The starting design is a 91-residue minibinder that lays a four-stranded sheet and a helix against a bacterial HIT domain-containing protein, mostly over its loops.

Target sequence: MGGWVSAPGGAIYEDDRVYAGHAGIPEGQSTAYLGTLMVEPRRHVPGLADLTDAEAQAIGLLFARLSRALTNSERAEHVYLFVLGHAVPHLHLWLVPRYPGTPREYWGLRVDEWPDAPRGDEQEIAALCARIRQHLKEDTDVSSQ

Starting binder sequence: GKEELYREALRIAEELEREFKATHPDLRLEEPDIERSEELSFFFYSARLNGKSFTLDILVTPEEIMLGSSGAPEPFVNFLKAFLRRVRKRR

A model of the two together, with the target as the first chain:
């Protein structure tokens, strides 16, 4: 893994507790797997066990909202949630869509290895982020009922 | 060792702040949260630039140096990319 820096497309969601954005384009590549979202606490939190209840509740609600956005706006047929990284001692939570037509051999952690997987450059990622942000706005208005 | 990784991470953080502030003196870094062991030194900063809050992560292990940021403005992101290349070359 190269050095990670920052996600293209800016924040999809942020508040005092959490930040969510799209994964960056991997070092040495020109595109990233579209819809790969990262959620992290604003506070330094080493792992899941260290979340406060308030943080956990906020993150849990955000996962549902982002999953609906990936499903309804980006047409994901399934959304994976991963907590994988133990090389960086700060909590990063990944939401990763599976799109229609993804061969079963690429399900799970391997969705981005599918040669025909939907990938995007910085502009395509930014456009996706804008669509997700719009969905969150509309979904929040409806869900607050 | 643990102390060597810590000193390297500290030098990187100090150089990073100094270099970026040379052209962006309004950068503010709060005192970092630090995780350290025989295997790594990790500095986590809350940062602010032009009213925008974001994070800066510095990870140093025997094998690699990694920098990351969530929410940073584009000038800081571009700086981090170039800065990371330079510090990796010197290692």
């Amino acid at each position: 893994m190269g050095g990670w820096v920052s996600a293209p497309g800016g924040a999809i969601y942020e508040d005092d507790r959490v930040y969510a954005g799209h994964a960056g384009i991997p070092e040495g590549q020109s595109t990233a797997y579209l819809g790969t979202l990262m959620v992290e606490p604003r506070r330094h939190v080493p792992g899941l066990a260290d979340l406060t209840d308030a943080e956990a509740q906020a993150i849990g609600l955000l996962f549902a909202r982002l999953s609906r956005a990936l499903t309804n706006s980006e047409r994901a047929e399934h959304v994976y949630l991963f907590v994988l990284g133990h090389a960086v001692p700060h909590l990063h939570l990944w939401l990763v869509p599976r799109y229609p037509g993804t061969p079963r051999e690429y399900w799970g952690l391997r969705v981005d290895e599918w040669p025909d997987a939907p990938r995007g450059d910085e502009q395509e990622i930014a456009a996706l982020c804008a669509r997700i942000r719009q969905h969150l706005k509309e979904d929040t208005d409806v869900s607050s009922q | 060792g643990k102390e060597e990784l810590y000193r390297e991470a500290l030098r990187i953080a100090e150089e990073l702040e100094r270099e970026f502030k040379a052209t962006h003196p309004d950068l503010r870094l709060e005192e970092p949260d630090i995780e350290r062991s025989e295997e790594l030194s990790f500095f986590f900063y809350s940062a602010r630039l032009n009213g925008k809050s974001f994070t800066l992560d510095i990870l140093v292990t025997p094998e690699e140096i990694m920098l990351g940021s969530s929410g940073a403005p584009e000038p800081f992101v571009n700086f981090l990319k170039a800065f990371l290349r330079r510090v990796r070359k010197r290692r």

Binder strands 1 and 2, including F42 and F44, face the target loops around H44 and P89. On strand 3, K52 forms a salt bridge with target E14, and D57 lies near target E40. Strand 4 and helix 2 meet the target's N-terminal segment, M1 to S6. All structures and changes in binding described here are computational predictions rather than experimental observations.

Each variant is made from the baseline, the best design so far, and compared with it. Edits are always in the binder.

F42W, on strand 2, makes the modelled interaction much weaker. The original phenylalanine rests against target H44, V88, P89 and H90. Tryptophan may be too bulky for that space, but the variant has no reliable bound structure in which to check this.

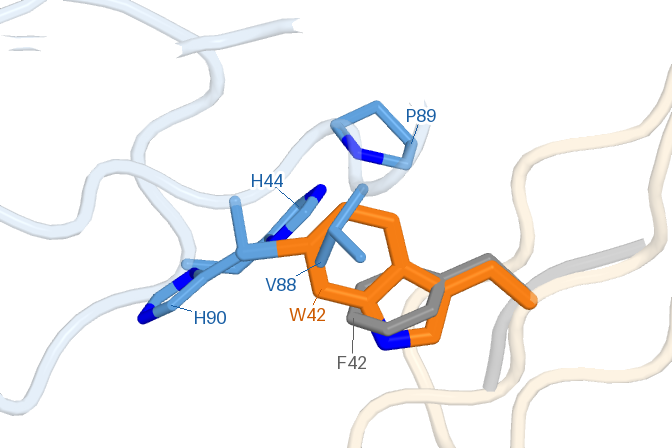
F42W is shown with target H44, V88, P89 and H90, with the old side chain in gray, the new one in orange and target residues in blue. Only one of the repeated predictions is pictured each time, with dashes for its possible hydrogen bonds; a bond that most other predictions lack is treated as absent in the text.

With F42D, predicted binding is reduced. Again the binder cannot be placed with confidence. Aspartate is short and charged, so it is plausibly a poor substitute for a ring that covers valine and proline.

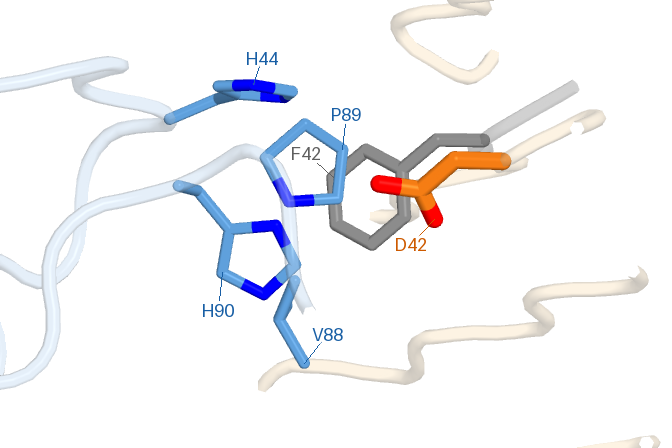
F42D is shown with target H44, V88, P89 and H90.

L67M+S69A, both on strand 4, improves predicted binding. Where L67 only grazes target G3, W4 and V5, M67 makes backbone hydrogen bonds with G3 and V5. Meanwhile, position 69 loses its backbone bond to target V5 in this model, and binder M66 leaves target M1. The strand may settle better along the target's N-terminal segment, though neither edit can be credited alone. Both enter the baseline.

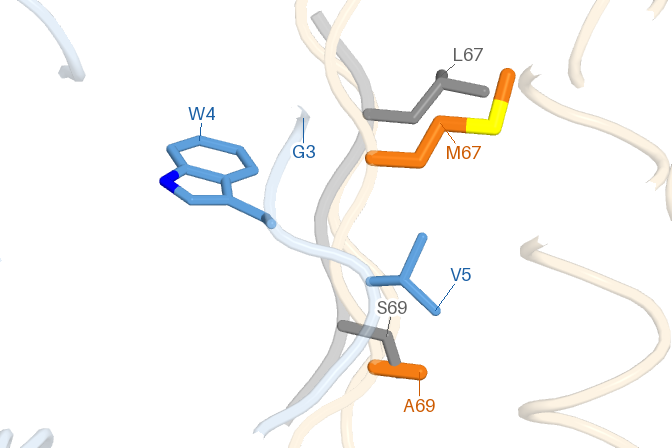
L67M+S69A is shown with target G3, W4 and V5.

K81N, in helix 2, sharply reduces predicted binding. Lysine lies against target V5, whereas asparagine finds no lasting contact. Binder M66 also loses target G3, while binder R88 gains target M1. Lysine's charge sits at the end of a long hydrocarbon stem, and that stem is probably what suits the valine.

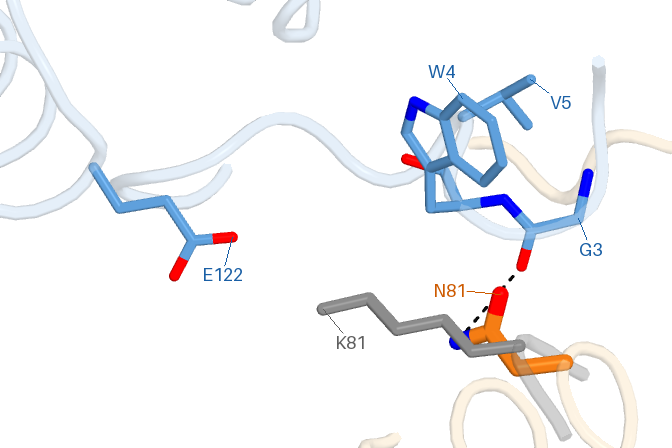
K81N is shown with target G3, W4, V5 and E122.

After S70G, on strand 4, the modelled interaction gets weaker. Serine sits against target Y19 and hydrogen-bonds to target E40, but glycine only brushes that area. Binder K52 also ends up near the like charge of target R42. Losing the hydroxyl and its bond is a likely cost.

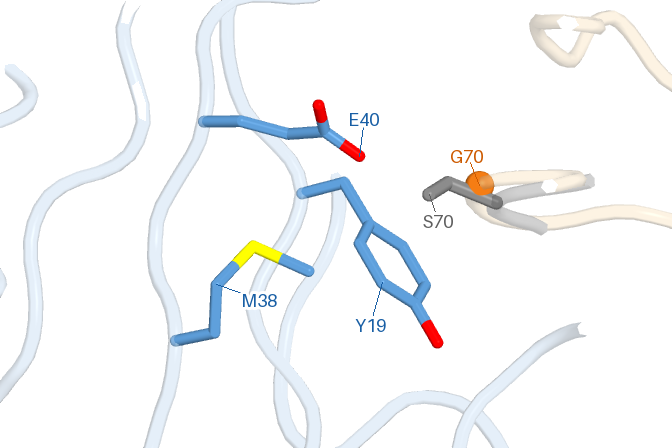
S70G is shown with target Y19, M38 and E40.

F44I, on strand 2, leaves predicted binding greatly reduced. The baseline's ring spans target R43, H44 and H90. Isoleucine lacks that broad, flat face, which may matter, although no dependable placement of the variant is available to show it.

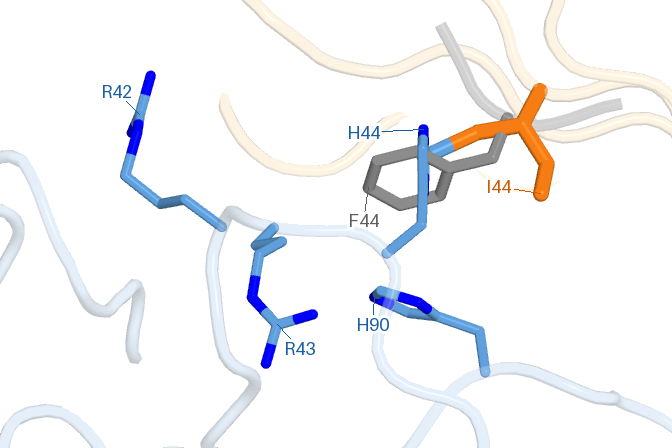
F44I is shown with target R42, R43, H44 and H90.

D57Q, on strand 3, makes the modelled interaction stronger. Aspartate touches target W4 but holds its negative charge close to target E40. Glutamine keeps the W4 contact, reaches target H90 and hydrogen-bonds to E40. The neutral amide appears to turn a repulsion into a favorable pairing, and the edit is carried forward.

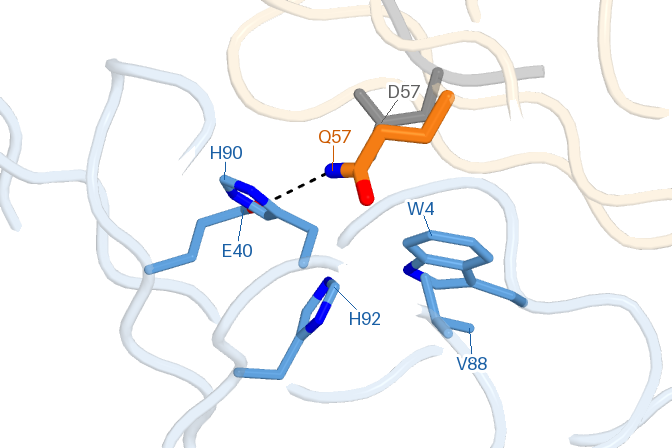
D57Q is shown with target W4, E40, V88, H90 and H92.

With F42A+F54W, predicted binding drops steeply. Alanine keeps none of the ring's steady contacts with target H44, V88, P89 and H90, while position 54, on strand 3, only skims target R42 before and after. Binder T55 gains a hydrogen bond to the backbone of target R42, and binder F44 loses target R43. Removing the ring at 42 is the likelier cause, but the pair does not isolate it.

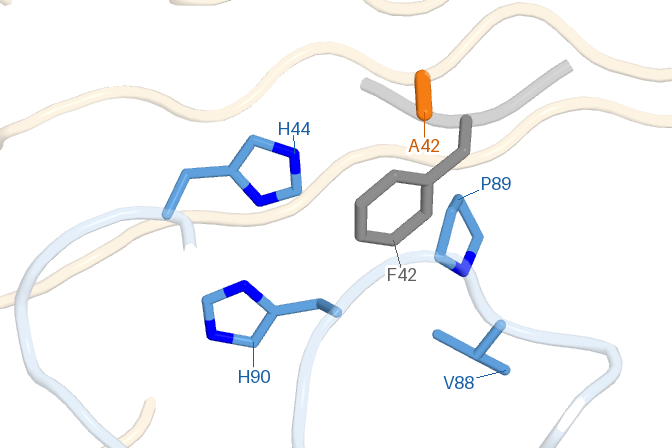
F42A is shown with target H44, V88, P89 and H90.

E64K, on strand 4, improves predicted binding and joins the baseline. Glutamate has no persistent target contact, and lysine only just reaches target A87. Elsewhere, binder T55 now rests against target R42. These small changes do not clearly explain why the charge reversal helps.

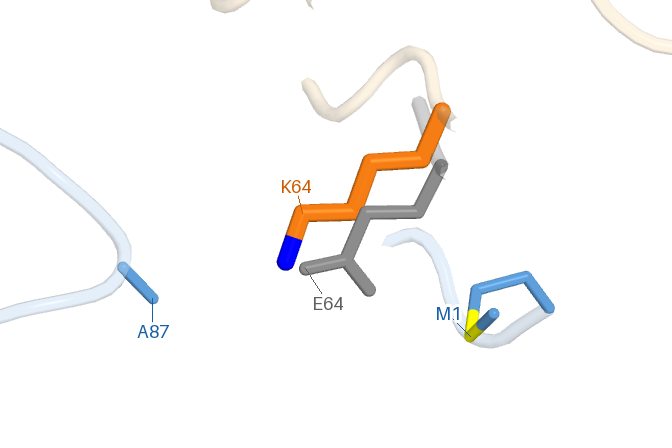
E64K is shown with target M1 and A87.

S70L weakens the modelled interaction. Leucine retains target Y19 and adds target S6 and M38, but cannot hydrogen-bond to target E40. Binder Q57 also loses target H90, and binder M67 and L84 lose their bond and packing, respectively, with target G3. Together with the glycine result, this suggests that the site prefers a small hydrogen-bond donor to extra nonpolar surface.

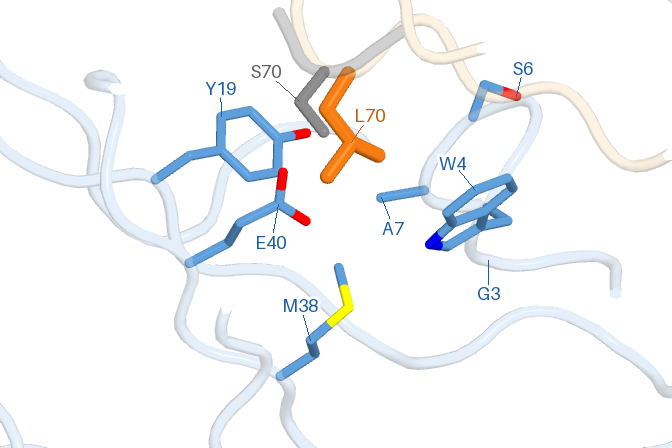
S70L is shown with target residues including S6, Y19, M38 and E40.

For F44V, the modelled interaction is far weaker. In the current baseline, phenylalanine covers target R42, R43, H44 and H90. Valine keeps only H44, and binder T55 loses target R42 as well. A short, branched side chain seems unable to bridge the two target loops.

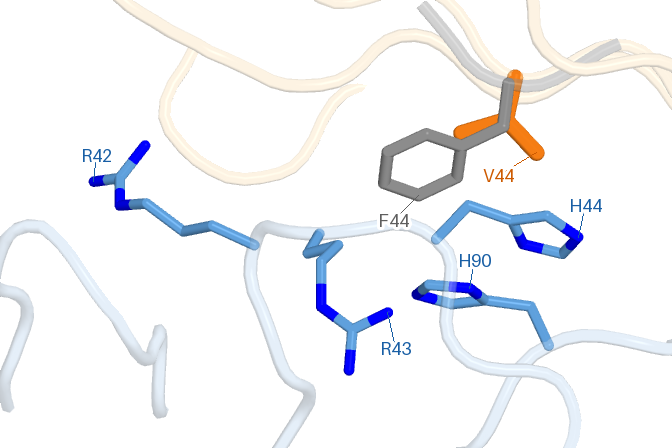
F44V is shown with target R42, R43, H44 and H90.

A69E leaves predicted binding essentially unchanged. The backbone hydrogen bond from position 69 to target V5, present again in the current baseline, survives the edit. Glutamate picks up target S6 as binder V77 lets go of it. A bond made through the main chain may explain the tolerance for such different side chains. The baseline keeps alanine.

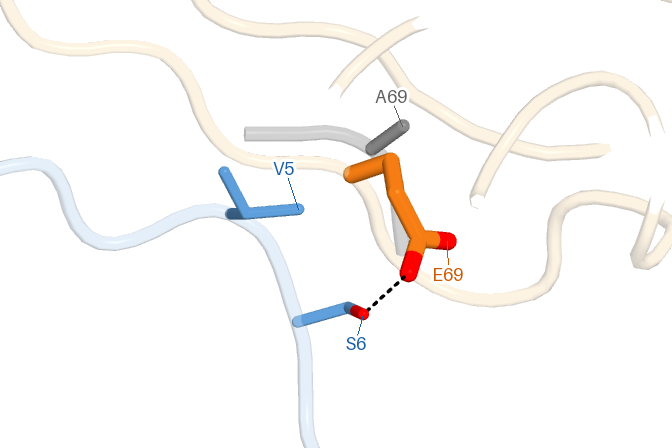
A69E is shown with target V5 and S6.

D33G+M66H reduces predicted binding. On strand 1, glycine gives up most of aspartate's contact with target H44. On strand 4, histidine lies against target W4, as methionine does. Binder Q57, however, loses its packing with target W4 and H90, and binder M67 loses its backbone bond to target G3. Either edit, or both, could be loosening these neighbors.

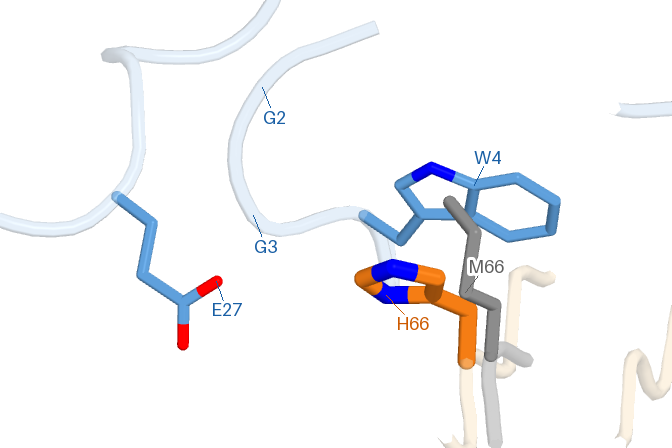
M66H is shown with target G2, G3, W4 and E27.

With Q57R, the modelled interaction gets weaker. Arginine forms a salt bridge with target E40 but gives up glutamine's contacts with target W4 and H90. Binder M67 and L84 also lose their hold on target G3. An opposite charge is apparently not enough here, perhaps because the longer side chain disturbs the fit around it.

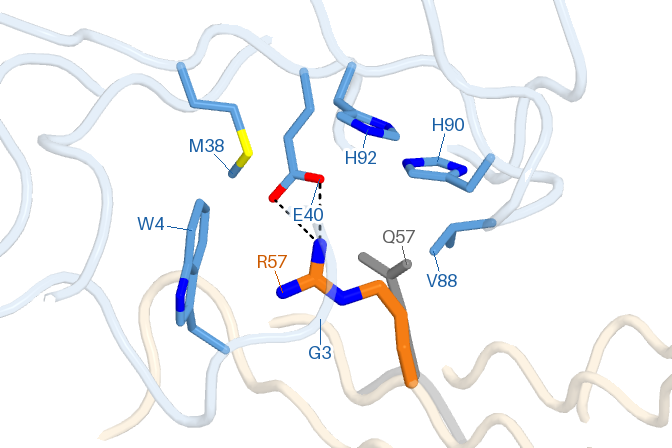
Q57R is shown with target residues including G3, W4, E40 and H90.

F44L lowers predicted binding. Leucine still reaches target H44 and H90 but misses target R42 and R43, and binder T55 also slips off R42. The penalty is milder than for isoleucine or valine, possibly because leucine branches farther from the backbone and better mimics the base of the ring.

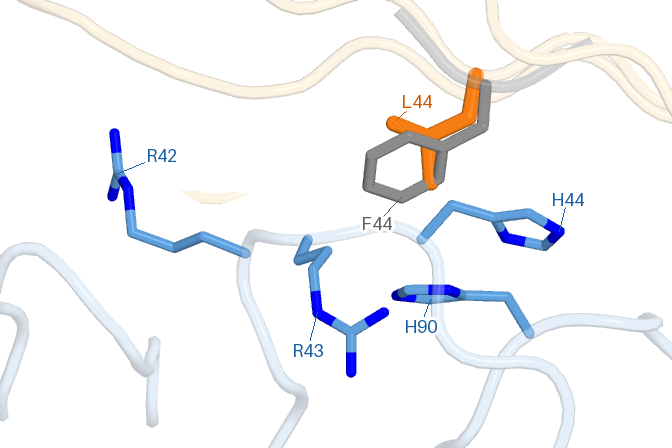
F44L is shown with target R42, R43, H44 and H90.

F42Q brings a large reduction in predicted binding. Glutamine retains target P89 but loses target H44, V88 and H90. The amide that suits binder position 57 seems a poor match where the task is to cover a broad patch.

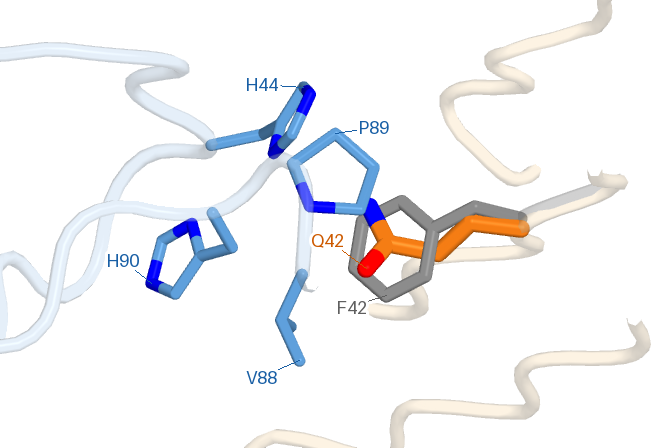
F42Q is shown with target H44, V88, P89 and H90.

After V77I, in helix 2, the modelled interaction is about as strong as before. Both side chains lean on target S6, and the extra carbon finds no new partner. Valine stays in the baseline.

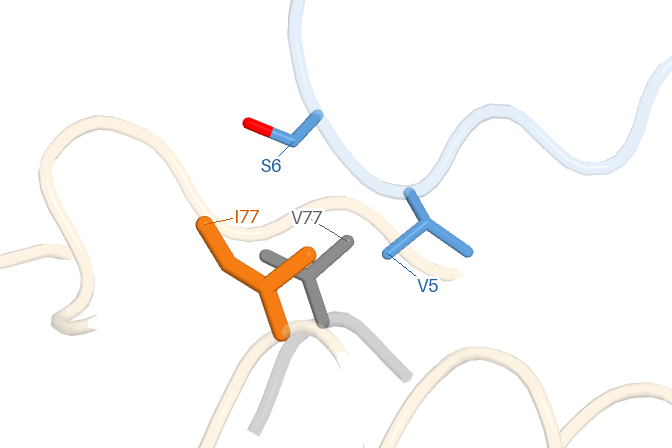
V77I is shown with target V5 and S6.

For F42L+S53L, predicted binding is reduced. Leucine at 42 holds on to target V88 and P89 but loses target H44 and H90. Position 53, on strand 3, keeps its backbone hydrogen bond to target R42. The missing histidine contacts offer the simplest explanation, although a contribution from S53L cannot be excluded.

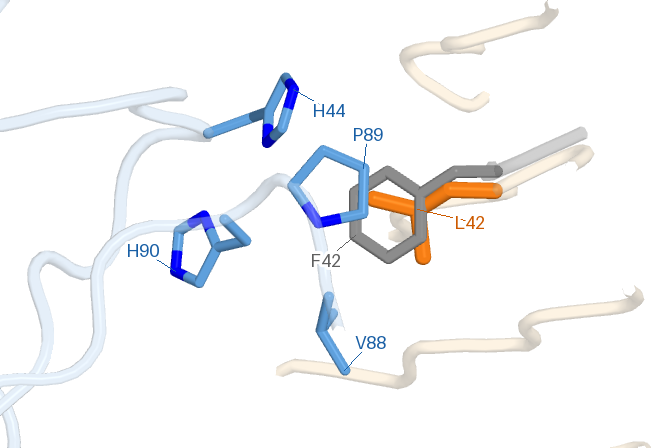
F42L is shown with target H44, V88, P89 and H90.

The best design overall carries D57Q+E64K+L67M+S69A. Its predicted binding is much improved over the start, and its interface is modelled with confidence.

Final binder sequence: GKEELYREALRIAEELEREFKATHPDLRLEEPDIERSEELSFFFYSARLNGKSFTLQILVTPEKIMMGASGAPEPFVNFLKAFLRRVRKRR

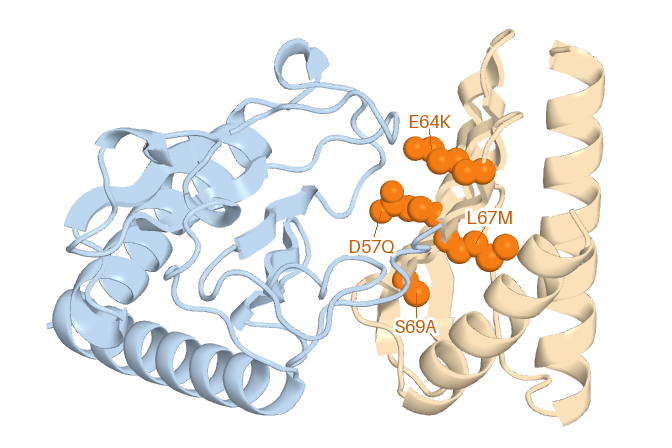
The final complex is shown with the target in pale blue, the binder in pale orange and the side chains that differ from the start as orange spheres.

Against this target, the predictions favor phenylalanine at binder positions 42 and 44, where the rings together span the target loops R42 to H44 and V88 to H90. Near target E40, they favor neutral hydrogen-bond donors of suitable size: glutamine at binder position 57, which also meets target W4 and H90, and serine at 70, beside target Y19.

Along the target's N-terminal segment, the preferred arrangement pairs the backbone of binder strand 4 with target G3 and V5, using methionine at 67 together with alanine at 69. Binder K81 supplies a long side chain against target V5, and lysine is preferred to glutamate at 64 for reasons that remain unclear. There is some freedom at binder positions 69 and 77, which tolerate glutamate and isoleucine, respectively.

The predictions argue against replacing either phenylalanine with a smaller side chain, even a hydrophobic one, and against tryptophan or a polar residue at 42. They also disfavor aspartate or arginine at 57, glycine or leucine at 70, asparagine at 81, and the combination of glycine at 33 with histidine at 66.